The target was a translation initiation factor IF-2 N-terminal domain-containing protein from Thermomonosporaceae, possibly a single domain of it: MTMRIYQLAKELDVETRVVLNTMYELGLFIRSAASSITPEEEKQIREELHVIRDKGQGSRRRLSTG

The starting binder was an antibody Fv, numbered sequentially along each chain: VH: QVQLVQSGAEVKKPGASVKVSCKASGYTFTSKAAHWVRQAPGQGLEWMGRIVPDNGTTKYAPRLQDRVTMTRDTSTSTVYMELSSLRSEDTAVYYCARISATYPDYWGQGTTVTVSS VL: DVVMTQSPLSLPVTLGQPASISCKSSQSIDKDLGFTMLNWFQQRPGQSPRRLIYEASKRASGVPDRFSGSGSGTDFTLKISRVEAEDVGVYYCMQNSFEGDTFGQGTRLEIK

Structure prediction before any mutation:
């Protein structure tokens, strides 16, 4: 199922720029906020944002997943 | 504590190659980009490229793309930058850096590469 | 290829006075994305760079509040409200984009 970047941001309750910055840091190509993302890209973005949210809201330090 | 430790200084002749390492500790050697930035004596910062350690995806500065290769070794939490066909103008301090919206930036100590005849 | 142009390139400032550094991009860095991927870095003599400002206007952790950033599109500014002796160094803007990143040429700040 294809999702657009702004739709994912809305579902996750984050600003679109947060999703776009996450894609930049993951090495995923930015198209526009209206662009579709693949299911694989969506999974990567969700996993990374979960880590960021835990660090920023519920954790005092970044957790390593390495 | 996040720490980026780079390999030691190098002296090279024109036409050779150099490979600089940057070992990370204290954070996930992860899906996020590591940057390489160089600075020639008395000059400004020049972005060379970035690599995503998790998948090896790279983006290189257009001026260097024919001569630069960035790689990683996930087992040692290390990223590498290799610059080939060295010229005297490649004499610089080479930095690795982690620059992210999610945490403070981290920079290696710099690696001096001198290219002389 | 986005070119970042800083002015002035050399900035002598009297201690305690304000300073302002301009950075202009050759093309809008937030045109199609609705956000700005612009950083400001400080490099003190003999040291690695450190980030002062991210997302054009957000101060990095541990950066004094006398530093502020502003701007959007193609025009960005770093301001220091009152220059202190520890502020001596070179200041760089940097844009981040999917096609590659670029630094400005740097602004050397000195106490006169």
């Amino acid at each position: 199922m294809t999702m657009r970047i702004y739709q994912l941001a809305k579902e996750l309750d984050v600003e679109t720029r947060v999703v776009l910055n996450t894609m930049y840091e993951l090495g995923l190509f930015i198209r526009s906020a209206a662009s579709s993302i693949t299911p694989e890209e969506e999974k990567q973005i969700r996993e990374e944002l979960h880590v960021i949210r835990d660090k920023g809201q519920g954790s005092r330090r970044r957790l390593s997943t390495g | 504590q996040v720490q980026l430790v780079q390999s030691g200084a190098e002296v090279k002749k024109p036409g050779a190659s150099v490979k600089v390492s940057c070992k990370a500790s204290g954070y996930t050697f992860t899906s996020k980009a590591a940057h390489w930035v160089r600075q020639a004596p008395g000059q400004g910062l020049e972005w060379m490229g970035r690599i995503v350690p998790d998948n090896g995806t790279t983006k290189y500065a257009p001026r260097l793309q024919d001569r630069v290769t960035m790689t990683r070794d996930t087992s040692t939490s290390t990223v590498y930058m290799e610059l080939s066909s060295l010229r005297s103008e490649d004499t610089a301090v080479y930095y690795c850096a982690r620059i992210s919206a999610t945490y403070p930036d981290y920079w290696g100590q710099g690696t001096t590469v001198t290219v002389s005849s | 290829d986005v070119v970042m142009t800083q002015s002035p390139l050399s900035l002598p400032v009297t201690l305690g006075q304000p300073a302002s550094i301009s950075c202009k991009s050759s093309q809008s860095i937030d045109k199609d994305l609705g956000f700005t991927m612009l950083n400001w870095f400080q490099q003190r003599p003999g040291q690695s760079p450190r980030r002062l400002i991210y997302e054009a206007s957000k101060r990095a952790s541990g950066v004094p509040d006398r530093f502020s950033g502003s701007g959007s599109g193609t025009d960005f500014t770093l301001k220091i409200s009152r220059v202190e002796a520890e502020d001596v160094g070179v200041y760089y803007c940097m844009q981040n984009s999917f096609e590659g990143d670029t630094f400005g040429q740097g602004t050397r700040l000195e106490i006169k």

The site centered on a target helix bearing R17, L20, Y24 and E25, with the following loop and helical residues E48 and I52. Target Y24 lay among heavy R50 and light M37, N96, F98 and D101. Salt bridges joined heavy K32 to target E25 and E48, and light E55 to target R17. Every structure and every verdict on binding here came from computation, not measurement.

The first mutant combined heavy T30V/R50K with light L33R. Heavy T30 had no stable contact, heavy R50 rested against target Y24, and light L33 against target I30. The mutant ranked lower than the starting design, which remained the incumbent. No reliable pose emerged. Losing arginine's flat surface beside a tyrosine, or placing a charge by a hydrophobic patch, may have been costly, but the effects could not be separated.

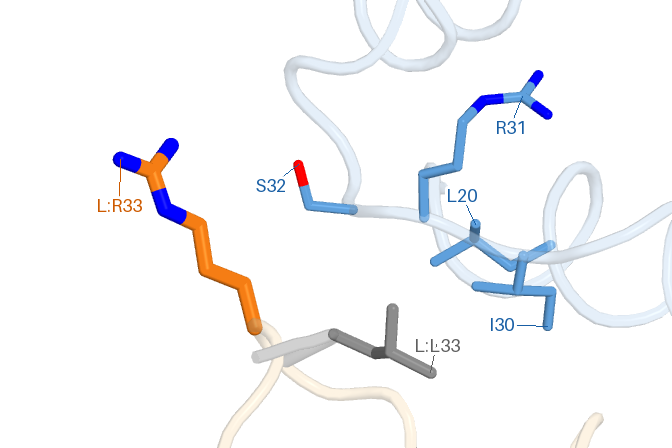
Light L33R is overlaid on the earlier pose, with the old side chain gray, the new one orange, and target L20, I30, R31 and S32 blue. In every panel, a dashed line is a polar contact in that particular model; a bond that most other predictions lack is treated as absent in the text.

Heavy T30Y put an aromatic ring at that same unengaged CDR-H1 position. It was predicted to be neutral and was not kept. The pose shifted, the tyrosine grazed target S59, and heavy T57 met target G27. These contacts were probably too peripheral to matter.

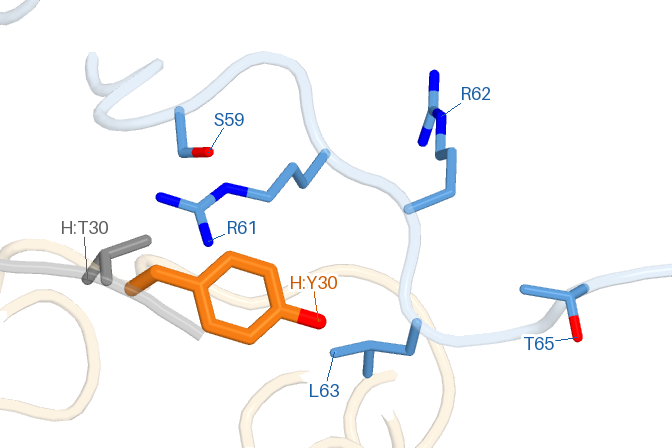
Heavy T30Y is shown with target S59, R61, R62, L63 and T65.

Light L33T replaced the CDR-L1 leucine on target I30 with a smaller, more polar residue. This mutant ranked level with the incumbent and was set aside. Threonine leaned on target L20 instead, so one hydrophobic contact apparently substituted for another.

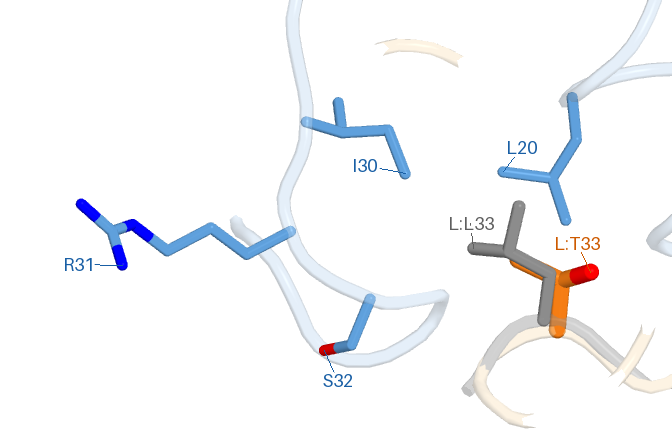
Light L33T appears beside target L20, I30, R31 and S32.

In CDR-L3, light N96Y enlarged a residue lying against target Y24. It was expected neither to help nor to hurt, and the incumbent stayed. The new ring still touched target Y24, while light E99 gained target F29 and heavy T102 lost target I52, possibly an even trade.

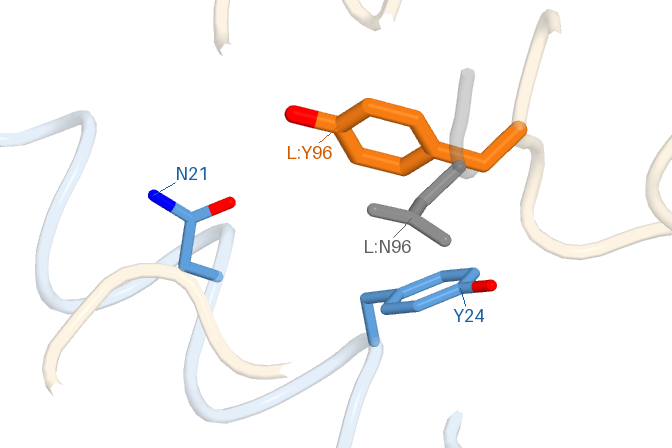
Light N96Y is drawn with target N21 and Y24.

Heavy T102I made a CDR-H3 residue that touched target I52 larger and nonpolar. The mutant ranked higher and became the incumbent. In a shifted pose, isoleucine lay against target V18, N21 and T65, and its backbone hydrogen-bonded to that of target G66. Heavy S100 and A101 gained hydrogen bonds to target N21, and heavy Y103 reached target S64, while target E25 lost its salt bridge to heavy K32 and its hydrogen bond to heavy A101. Isoleucine retains threonine's branching without the hydroxyl, which plausibly let the loop settle on the nonpolar surface at target V18.

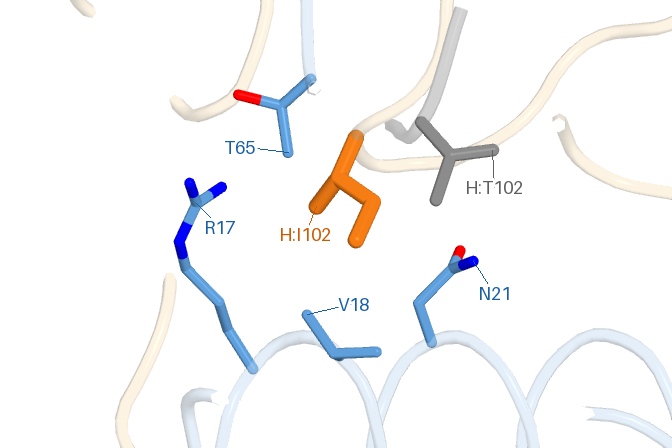
Heavy T102I is shown near target R17, V18, N21 and T65, with the old binder overlaid on the new pose.

Light A60L lengthened a CDR-L2 residue that only brushed target G66. The prediction was neutral, so alanine stayed. Leucine found no lasting partner. Heavy A101 packed against target N21, while heavy I102 and Y103 lost contacts with target S64, T65 and G66, suggesting that these particular ties to the target's tail were dispensable.

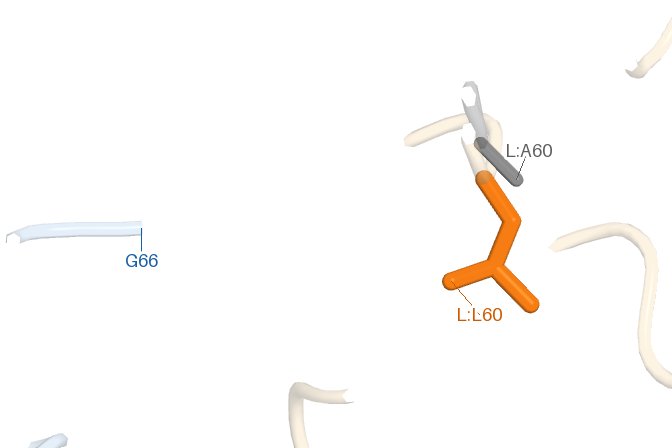
Light A60L appears with target G66.

Heavy A33H introduced a ring where a CDR-H1 alanine sat against target E25 and hydrogen-bonded to it through the backbone. It was predicted to be strongly deleterious and was dropped. The complex could not be modelled with confidence. A backbone so near the target likely left little room for a larger side chain.

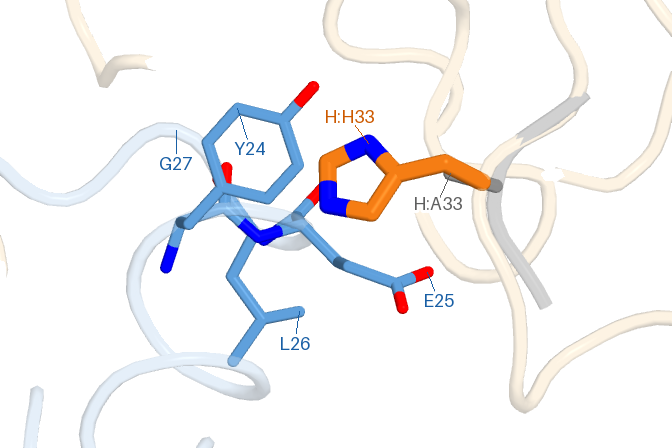
Heavy A33H is overlaid on the earlier pose beside target Y24, E25, L26 and G27.

Heavy A33Y/T57F was paired with light M37I. Heavy A33 held target E25, heavy T57 had no persistent partner, and light M37 touched target Y24. This mutant ranked far lower, leaving the incumbent in place, and again gave no trustworthy pose. Crowding at heavy position 33 would fit both histidine and tyrosine, although the other two mutations could have contributed.

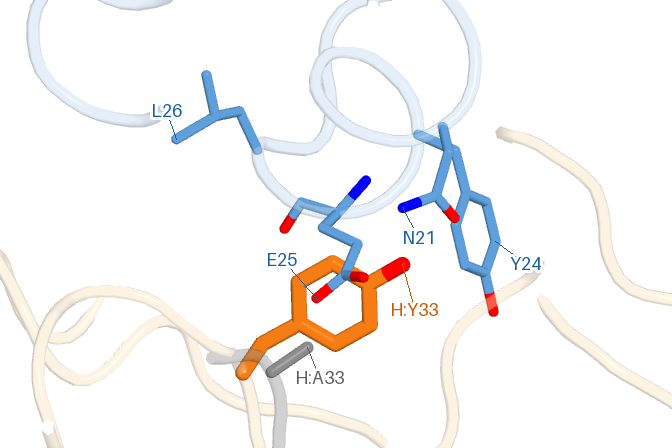
Heavy A33Y is overlaid on the earlier pose beside target N21, Y24, E25 and L26.

Heavy K32Y/T57I/D105S altered all three heavy CDRs. By now heavy K32 only skimmed target E25 and E48, and the other two residues made no stable contact. The combination was predicted to be beneficial and became the incumbent. Tyrosine packed against target E25, isoleucine grazed target L26 and G27, and serine brushed target G66. Hydrogen bonds appeared from heavy R50 to target Y24 and from light R51 to the target G66 backbone, and light E99 met target F29. A broad ring may have served better than a lysine without its salt bridges, and removing an aspartate may have eased approach to the target's C-terminus. No mutation was tested alone, so the credit belonged to the set.

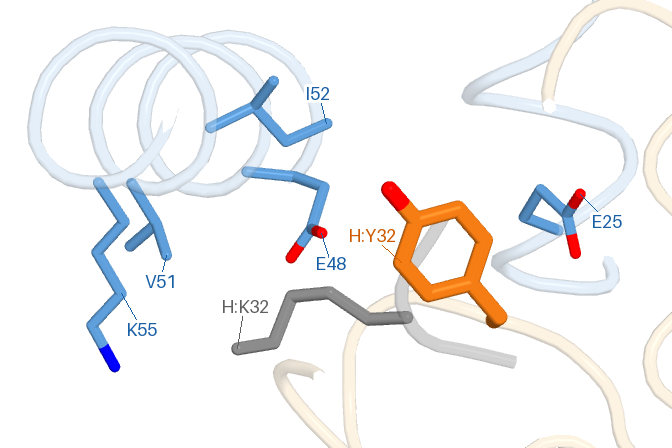
Heavy K32Y is shown with target E25, E48, V51, I52 and K55.

Heavy D54K reversed the charge of a CDR-H2 residue in marginal contact with target L26. It was expected to help and was carried forward. The lysine formed a salt bridge with target E48, and across the interface light D32 gained a backbone hydrogen bond to target S32. The likely reason was charge complementarity: a long, positive side chain could reach a glutamate that aspartate would tend to repel.

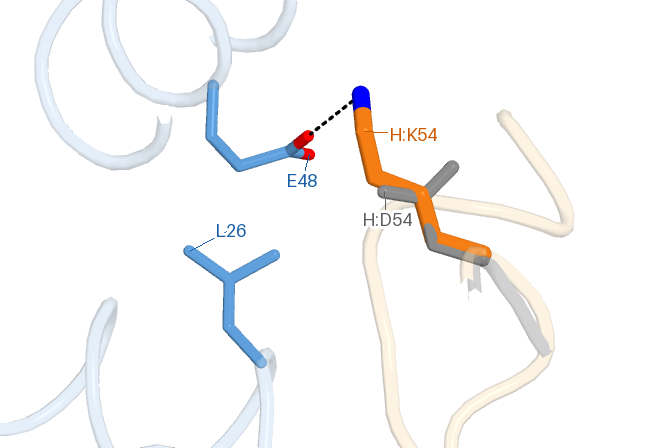
Heavy D54K is drawn with target L26 and E48.

Heavy I102T restored threonine where isoleucine touched target V18 and N21 and shared a backbone hydrogen bond with target G66. The reversion ranked lower, and isoleucine stayed. Of those partners, threonine retained only target N21. The same preference in two backgrounds supported the inference that nonpolar packing here mattered.

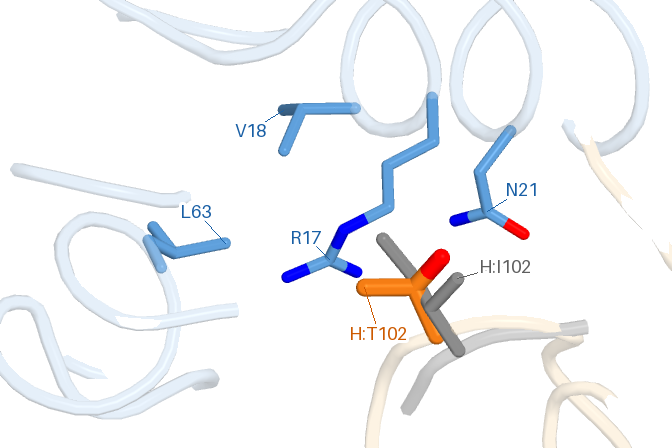
Heavy I102T appears among target R17, V18, N21 and L63.

Light E55D shortened the CDR-L2 glutamate that both lay along target R17 and formed a salt bridge with it. The mutation was predicted to be deleterious and was discarded. Aspartate kept the bridge but lost the packing. Light D32 also let go of target S32 and A33, although heavy A101 and I102 gained packing on target N21 and R17, respectively. Charge alone seemed insufficient without glutamate's extra methylene.

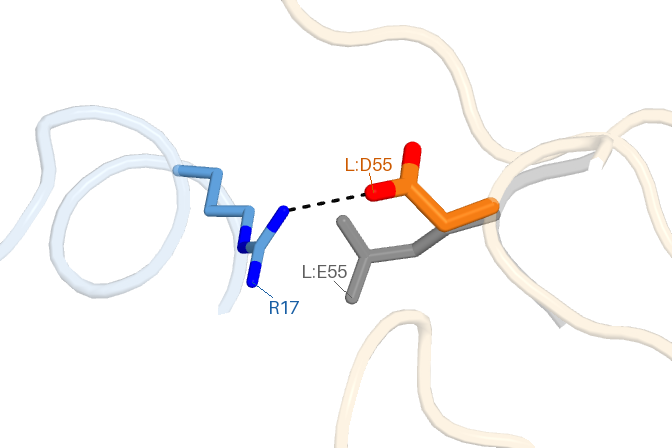
Light E55D is shown with target R17.

Light E55G removed that side chain from target R17 altogether. This too was expected to hurt, and glutamate was retained. Glycine made no lasting contact, light D32 again lost target S32 and A33, and added heavy-chain packing did not compensate. Both substitutions fitted the idea that glutamate's reach helped seat the light chain.

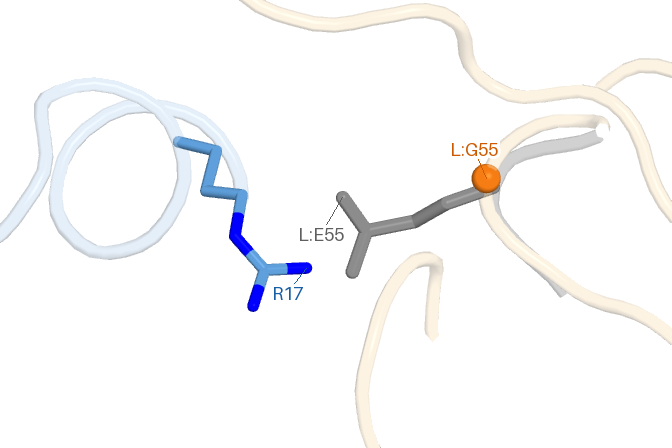
Light E55G is drawn beside target R17.

Light N96L placed a nonpolar residue of similar size where asparagine now both touched and hydrogen-bonded to target Y24. The mutant ranked about even with the incumbent and was not adopted. Leucine kept the packing without the hydrogen bond, while heavy I102 gained target T65 and heavy Y32 lost target E25. That hydrogen bond apparently added little.

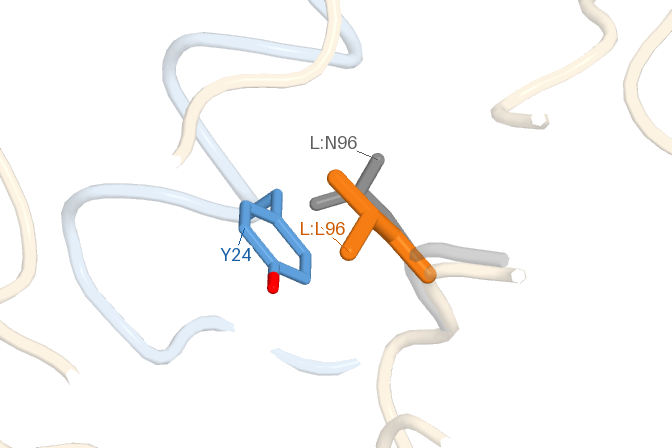
Light N96L appears with target Y24.

Light N96D exchanged the same amide on target Y24 for a carboxylate. It ranked lower, so asparagine remained. Aspartate still touched target Y24 but made no hydrogen bond to it, and light D32, L33 and E99 lost contacts with target S32 or F29. Since leucine also lacked the bond, and both leucine and tyrosine had been tolerated, the likelier cost was a partly buried negative charge.

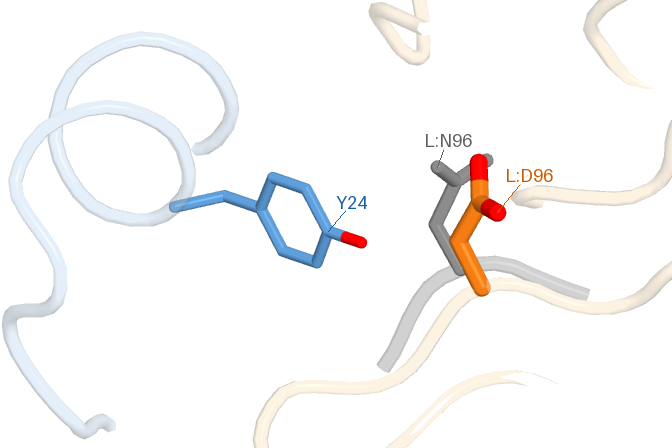
Light N96D is shown beside target Y24.

Heavy S31I replaced a CDR-H1 serine that hydrogen-bonded to target E48. It was predicted to be neutral, and the incumbent stood. Isoleucine packed against target E48, V51 and I52, heavy T28 reached target V51, and heavy K54 gained a salt bridge to target E47. However, the serine's hydrogen bond disappeared, along with heavy Y32's packing on target E25 and light D32's hydrogen bond to target S32. Gains and losses seemed to cancel.

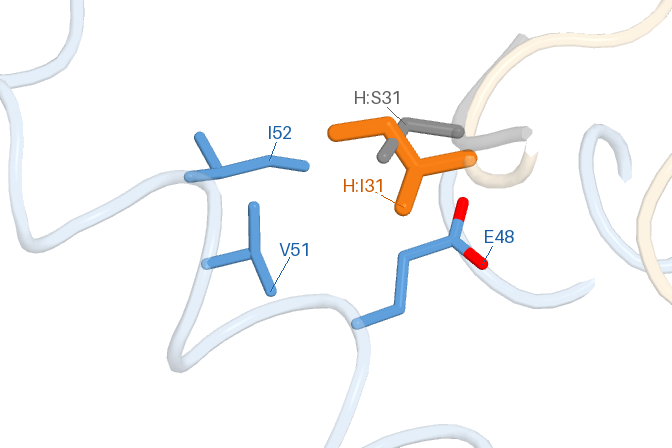
Heavy S31I is drawn with target E48, V51 and I52.

The best design overall carried heavy K32Y/D54K/T57I/T102I/D105S with an unchanged light chain: VH: QVQLVQSGAEVKKPGASVKVSCKASGYTFTSYAAHWVRQAPGQGLEWMGRIVPKNGITKYAPRLQDRVTMTRDTSTSTVYMELSSLRSEDTAVYYCARISAIYPSYWGQGTTVTVSS VL: DVVMTQSPLSLPVTLGQPASISCKSSQSIDKDLGFTMLNWFQQRPGQSPRRLIYEASKRASGVPDRFSGSGSGTDFTLKISRVEAEDVGVYYCMQNSFEGDTFGQGTRLEIK

It ranked far higher than the start, and its interface was predicted with moderate confidence.

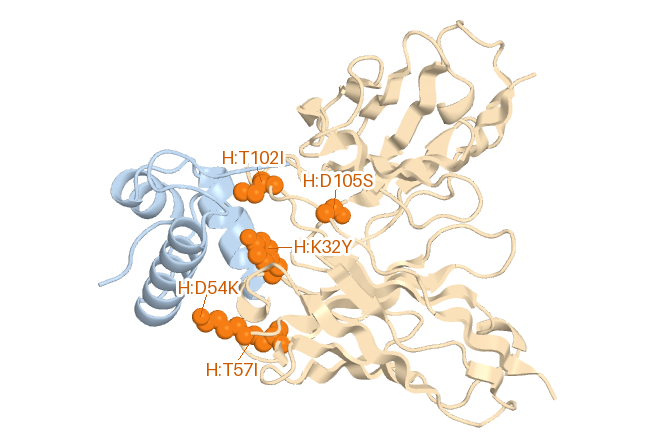
The whole final complex is shown with the target pale blue, the binder pale orange, and side chains differing from the start as orange spheres.

For this target, the predictions favored a nonpolar isoleucine at heavy 102 against target V18 and N21, a positive lysine at heavy 54 facing target E48, and a full-length glutamate at light 55 along target R17. They favored a small alanine at heavy 33, with its backbone bonded to target E25, and heavy Y32, I57 and S105 as a group. Target Y24 stayed surrounded by heavy R50 and light N96, F98 and D101, while the aromatic light F35 and F98 covered the helix and adjoining loop, though neither phenylalanine was varied.

Light 96 accepted the uncharged replacements tried, and heavy T30Y, heavy S31I and light L33T made little predicted difference. The changes to avoid were bulky rings at heavy 33, threonine at heavy 102, a shortened side chain at light 55, and a negative charge at heavy 54 or light 96.